The starting design is a 67-residue minibinder that lays two helices against a mostly helical patch of a nucleotidyltransferase from Cyanophyceae.

Target sequence: MRDYTERLKDIQEAITDIEKYAVRGEKAFFENELIQVWIIHHLQIIGEASSTIPESFTRLHSEIPWQDMKDFRNLVVHEYFRVNLDTVWSITQEEIPDLKQKINQILL

Starting binder: QEEEEEEEEEEDEEELMEFLAEEIPEMARRLKSAAKSGSMSPEEFISQAFFLLRLRRLLEEAERRLQ

The binder's first helix sets L16 and F19 against target W38, while its D12 and E15 form salt bridges with target R24 and K20. The second helix covers target V37 with F51, L55 and L58, and hydrogen-bonds to the target's backbone through S47 and Q48.

All structures and binding effects here come from a computer model, not from measurement. Each step edits the parent sequence, meaning the best design so far, and is compared with it.

## Step 1: D12E, F19I, S41Y

Binder D12 pairs with target R24, F19 rests on target W38 and H41, and loop residue S41 grazes target H78. What do D12E, F19I and S41Y do together?

The variant ranks far worse, and the model cannot place it reliably. Losing the aromatic ring at 19 may matter, but the edits cannot be separated.

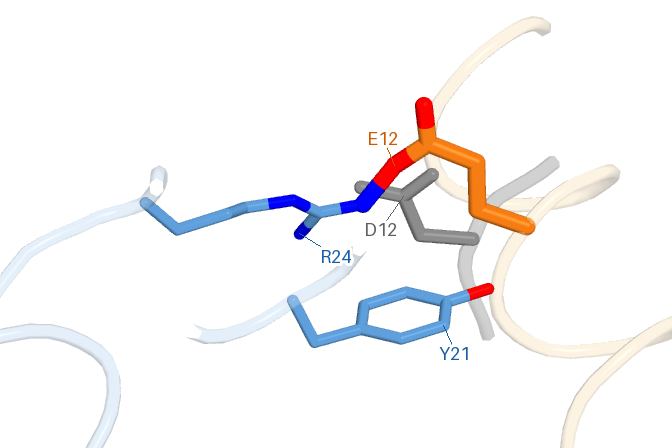
D12E, with the old side chain in gray, the new one in orange, and target Y21 and R24 in blue. The close-ups each come from a single predicted structure, whose polar contacts are dashed; only those that persist from model to model count as bonds in the text.

## Step 2: E22A

Does E22A matter, at a first-helix position with no lasting target contact?

Predicted binding is essentially unchanged, so the parent sequence stays. Alanine makes no lasting contact either, though binder E44 gains a salt bridge with target R73.

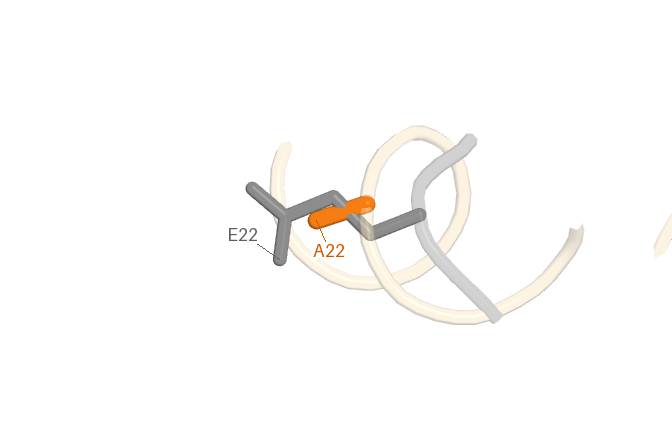
E22A, with no target residue near enough to draw.

## Step 3: S47Y, R54N

Binder S47 hydrogen-bonds to the backbone of target V76, V77 and Y80, while R54 bridges to target E33 and bonds to Q36 and Y80. How do S47Y and R54N fare?

They are predicted to weaken binding. Tyrosine lies against target V76 and V77 without the backbone bonds, and asparagine only brushes target V37. The lost polar contacts probably outweigh gains elsewhere.

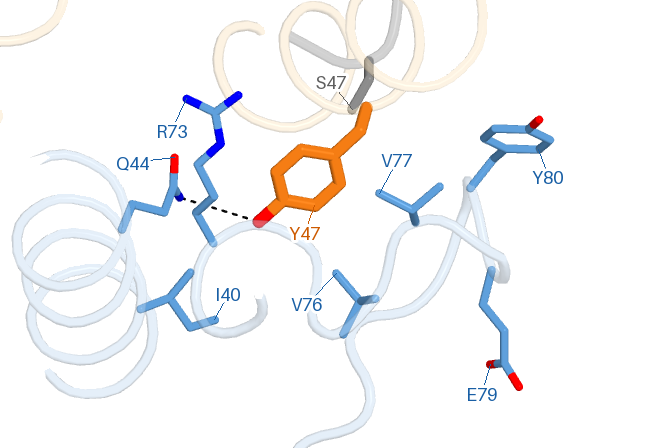
S47Y among target residues including V76, V77 and Y80.

## Step 4: D12V, F50M, L58K

Binder D12 pairs with target R24, F50 skims target F81, and L58 sits on target E33 and V37. What follows from D12V, F50M and L58K?

Predicted binding weakens sharply, with no dependable pose. Removing a salt bridge and putting charge beside a hydrophobic patch are both plausible causes.

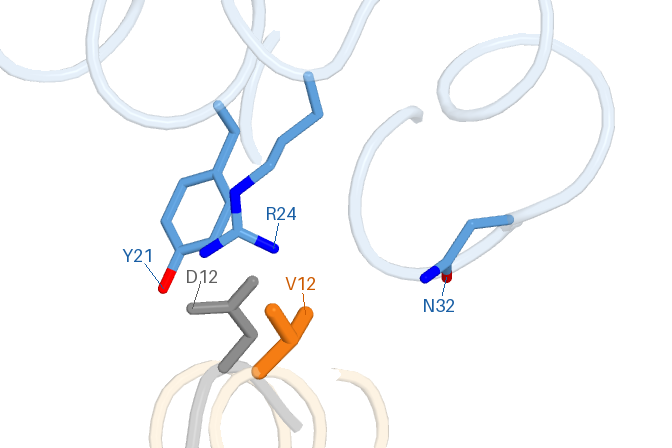
D12V with target Y21, R24 and N32.

## Step 5: E15W, F50Y

Binder E15 forms a salt bridge with target K20 and a hydrogen bond with Y21, while F50 just reaches target F81. What about E15W with F50Y?

This pair ranks far worse, and its placement is uncertain. Tryptophan cannot replace the charge pairing, which may explain part of the loss.

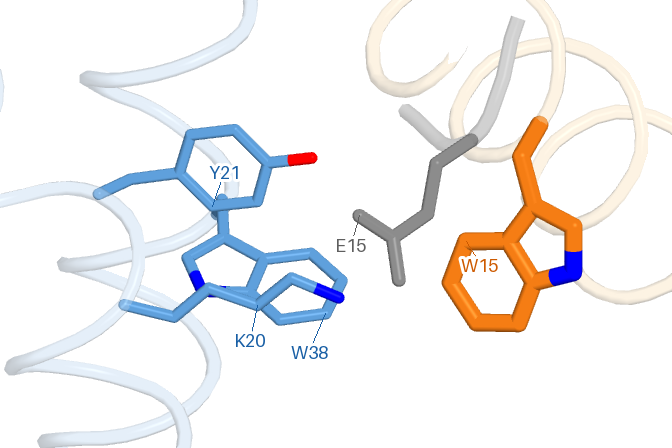
E15W laid onto the earlier design's pose, with target K20, Y21 and W38.

## Step 6: E15V

What does E15V do alone, replacing the glutamate that meets target K20 and Y21?

It is predicted to weaken binding. Valine hardly reaches either residue, suggesting that glutamate's length and polar bonds are useful here.

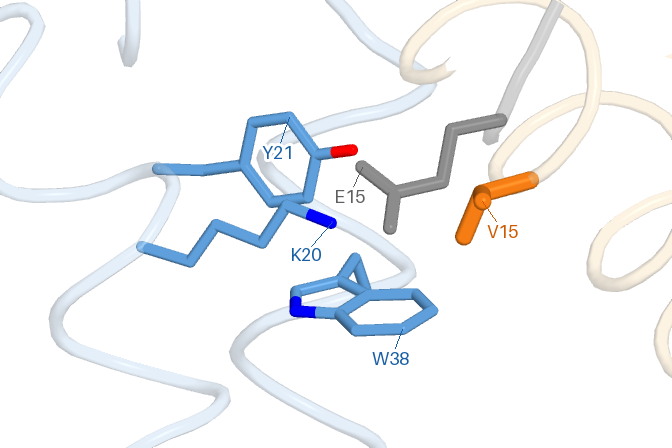
E15V beside target K20, Y21 and W38.

## Step 7: F19R, L58Q

Binder F19 lies on target W38 and H41, and L58 on target E33 and V37. How does the design respond to F19R and L58Q?

It ranks far worse, and no convincing complex emerges. Both edits make hydrophobic contact residues polar, which likely disrupts packing.

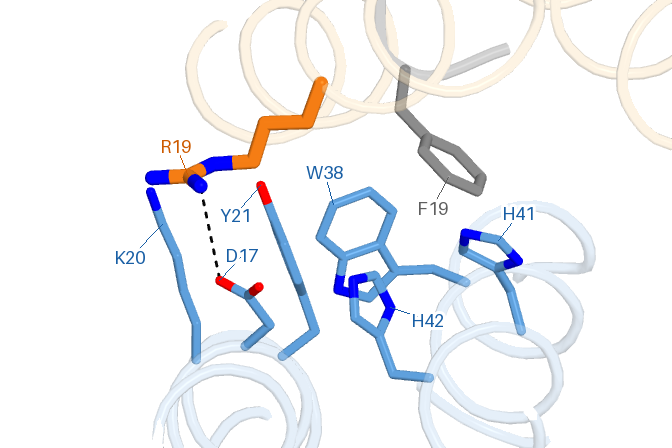
F19R with nearby target residues, including W38, H41 and H42.

## Step 8: L58Y

What happens when L58Y puts a ring in place of the leucine touching target E33 and V37?

The design ranks worse. Tyrosine leaves both partners for target L34, perhaps because it is too bulky for the leucine's spot.

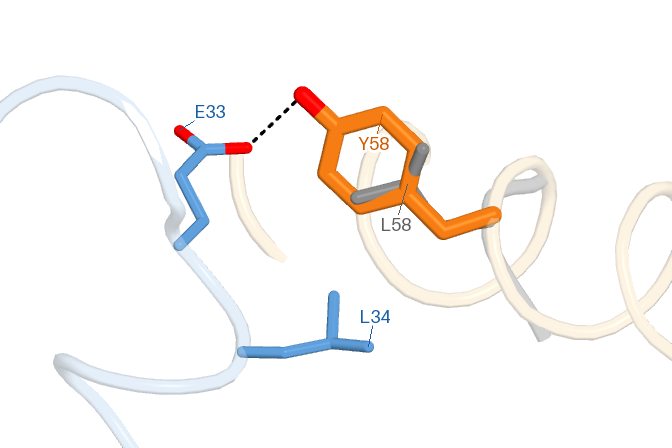
L58Y with target E33 and L34, the old binder laid onto the new pose.

## Step 9: F19M, S47E, R54Q

Binder F19 covers target W38, S47 bonds to the target backbone, and R54 pairs with target E33. Where do F19M, S47E and R54Q lead?

Binding is predicted to be much weaker, and the model settles on no trustworthy arrangement. Separate contact regions change at once, so the cause stays open.

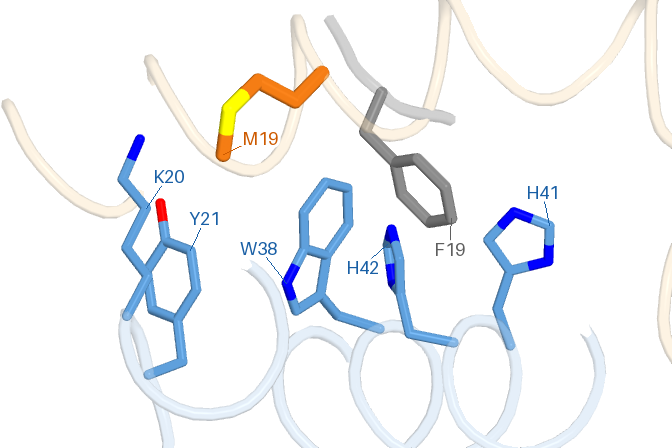
F19M with target K20, Y21, W38, H41 and H42.

## Step 10: E26R

Binder E26, in the first helix, has no regular partner on the target. What does reversing its charge with E26R do?

The edit is predicted to strengthen binding and joins the parent sequence. Arginine has no regular partner either, so contacts do not explain the gain. Easing the binder's large negative charge is one possibility.

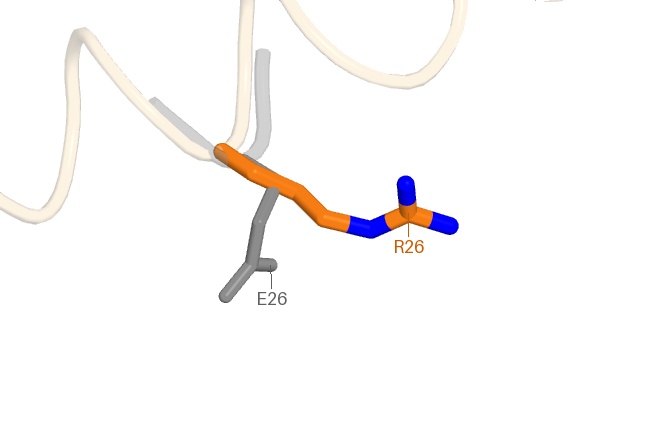
E26R, with no target residue within drawing range.

## Step 11: E23F, S41A, L58S

Binder E23 leans on target H41, S41 grazes target H78, and L58 meets target E33 and V37. How do E23F, S41A and L58S compare?

They rank far worse, leaving the binder's position unresolved. Serine may give up needed packing at 58, though the other edits could contribute.

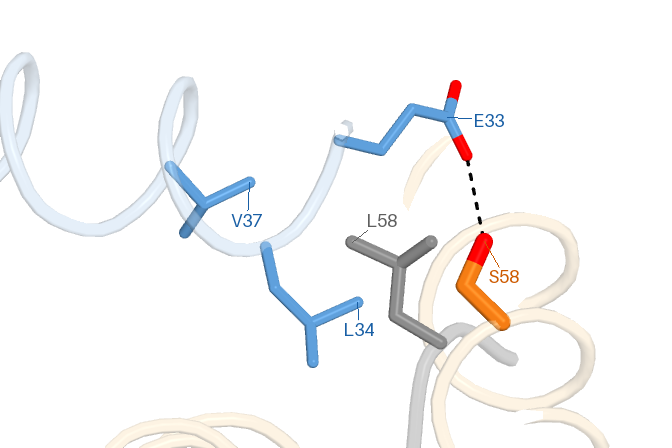
L58S facing target E33, L34 and V37.

## Step 12: E15L

Binder E15 still bonds to target K20 and Y21. What is the effect of E15L?

Predicted binding drops steeply. Like valine, leucine only brushes those residues, again pointing to the lost carboxylate. The contacts do not show why leucine costs more.

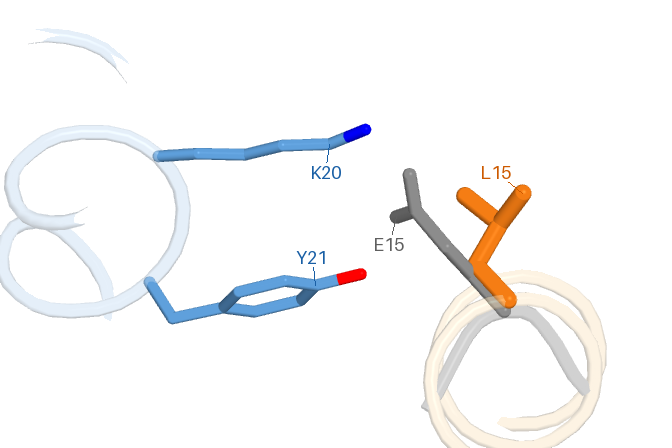
E15L next to target K20 and Y21.

## Step 13: E15D, S47D, R54E

Binder E15 pairs with target K20, S47 bonds to the target backbone, and R54 pairs with target E33. What comes of E15D, S47D and R54E?

The combination ranks worse. The shorter D15 loses the salt bridge, D47 shifts its hydrogen bonding to target H78, and E54 sits near the like-charged target E33. Binder E44 and Q48 also lose contacts, and any of these changes could contribute.

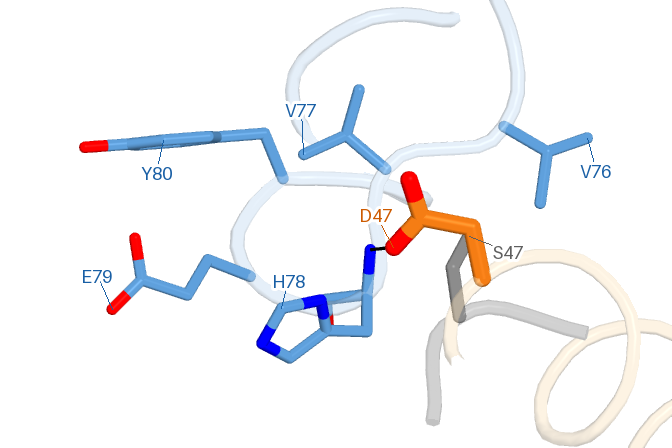
S47D alongside target V76 through Y80.

## Step 14: F19H, R54V

With binder F19 on target W38 and H41, and R54 bridging to target E33, how do F19H and R54V perform?

They are predicted to weaken binding greatly, and no reliable pose is found. Histidine may be too polar for this aromatic patch, but its effect is not isolated.

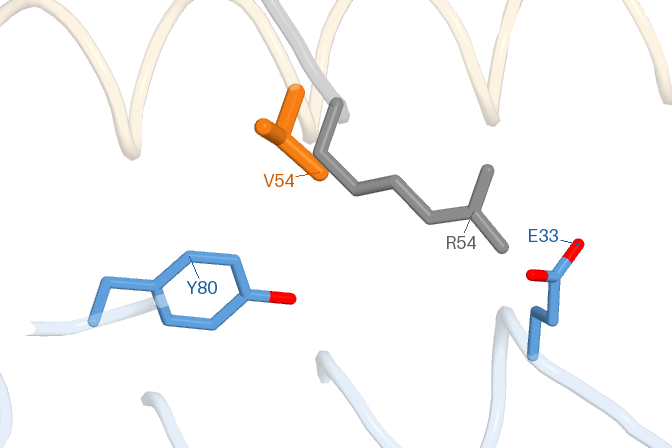
R54V with target E33 and Y80.

## Step 15: E13Q, F51Y

Binder E13 lightly touches target L34, and F51 rests on target V37 and Y80. What do E13Q and F51Y bring?

The pair ranks better, and both edits are carried forward. Q13 settles against target L34, while Y51 keeps target Y80 but leaves V37. Binder L16, Q48 and L58 find new contacts as some others lapse, so the benefit may come from a broader resettling.

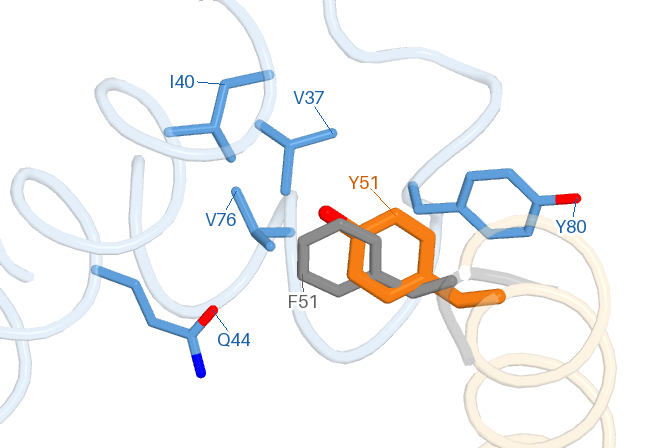
F51Y with target V37, I40, Q44, V76 and Y80.

## Step 16: S47N, R54D

Binder S47 now bonds to the backbone of target H78, and R54 still pairs with target E33. What results from S47N and R54D?

Predicted binding strengthens, and both enter the parent sequence. N47 bonds to the backbone of target V76, V77 and Y80, while D54 touches and hydrogen-bonds to target Y80. An amide suits exposed backbone, and these bonds together seem to outweigh the lost salt bridge.

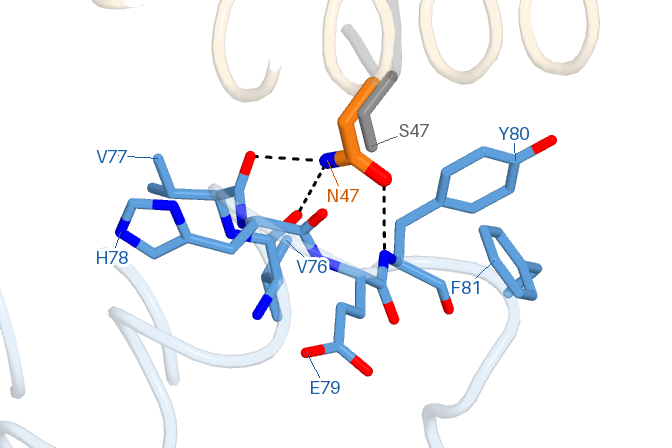
S47N alongside target V76 through F81.

## Step 17: A49T

Binder A49, in the second helix, makes no sustained target contact. Does A49T change anything?

The ranking holds about level, and the edit is not kept. Threonine also stays clear of the target, which probably explains why.

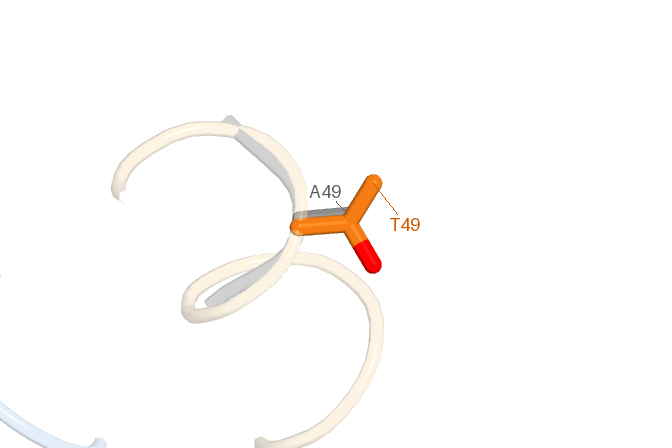
A49T, with no target residue close enough to show.

## Step 18: E18R, E23L, L58I

Binder E18 has no consistent contact, E23 leans on target H41, and L58 touches target E33, L34 and V37. How do E18R, E23L and L58I turn out?

They rank better, and all are kept. R18 remains unpaired, L23 lies on target H41, and I58 retains target E33 and L34. Binder M17, F19 and E43 gain contacts with target L34, H42 and H78, respectively. Less negative charge or better hydrophobic packing may be responsible.

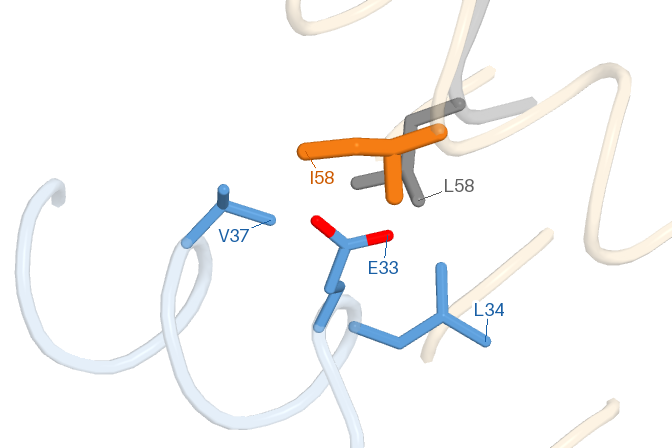
L58I with target E33, L34 and V37.

## What this target wants

The best design comes from step 18 and ranks far better than the start, with a confidently predicted interface. It carries E13Q, E18R, E23L, E26R, S47N, F51Y, R54D and L58I.

Final binder: QEEEEEEEEEEDQEELMRFLAELIPRMARRLKSAAKSGSMSPEEFINQAFYLLDLRRILEEAERRLQ

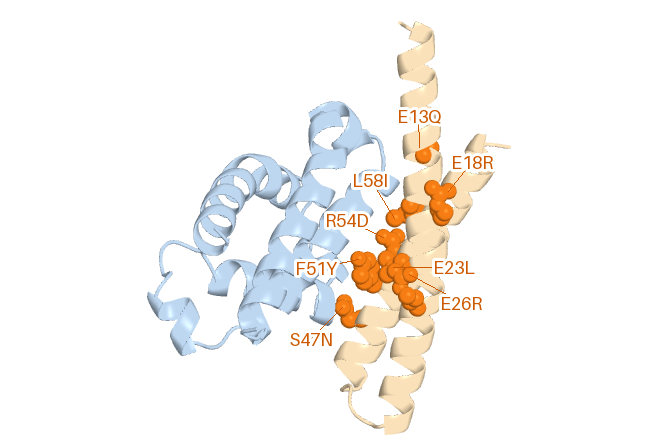
The final complex, with the target in pale blue, the binder in pale orange and the side chains changed from the start as orange spheres.

On the binder's first helix, the predictions favor acidic residues facing target K20 and R24. Glutamate at 15 has the clearest support, since valine and leucine each rank worse alone. Binder E8 and D12 pair with target R24. Beside them, hydrophobic L16, F19 and L23 cover the target's Y21, W38 and H41. Every variant replacing F19 ranks far worse, though each also carries other edits.

On the second helix, they favor compact hydrogen-bonding groups, N47 and Q48, against the target backbone from V76 to Y80. An aromatic residue at 51 and aspartate at 54 meet target Y80, while aliphatic side chains at 55 and 58 cover target V37 and L34. A less acidic binder also seems preferred, although only E26R tests a charge reversal in that direction alone.

The predictions argue against hydrophobic residues at binder position 15 and tyrosine at 58. With less certainty, because the edits come in groups, they also discourage replacing D12 or F19, putting tyrosine or an acid at 47, and making 58 polar.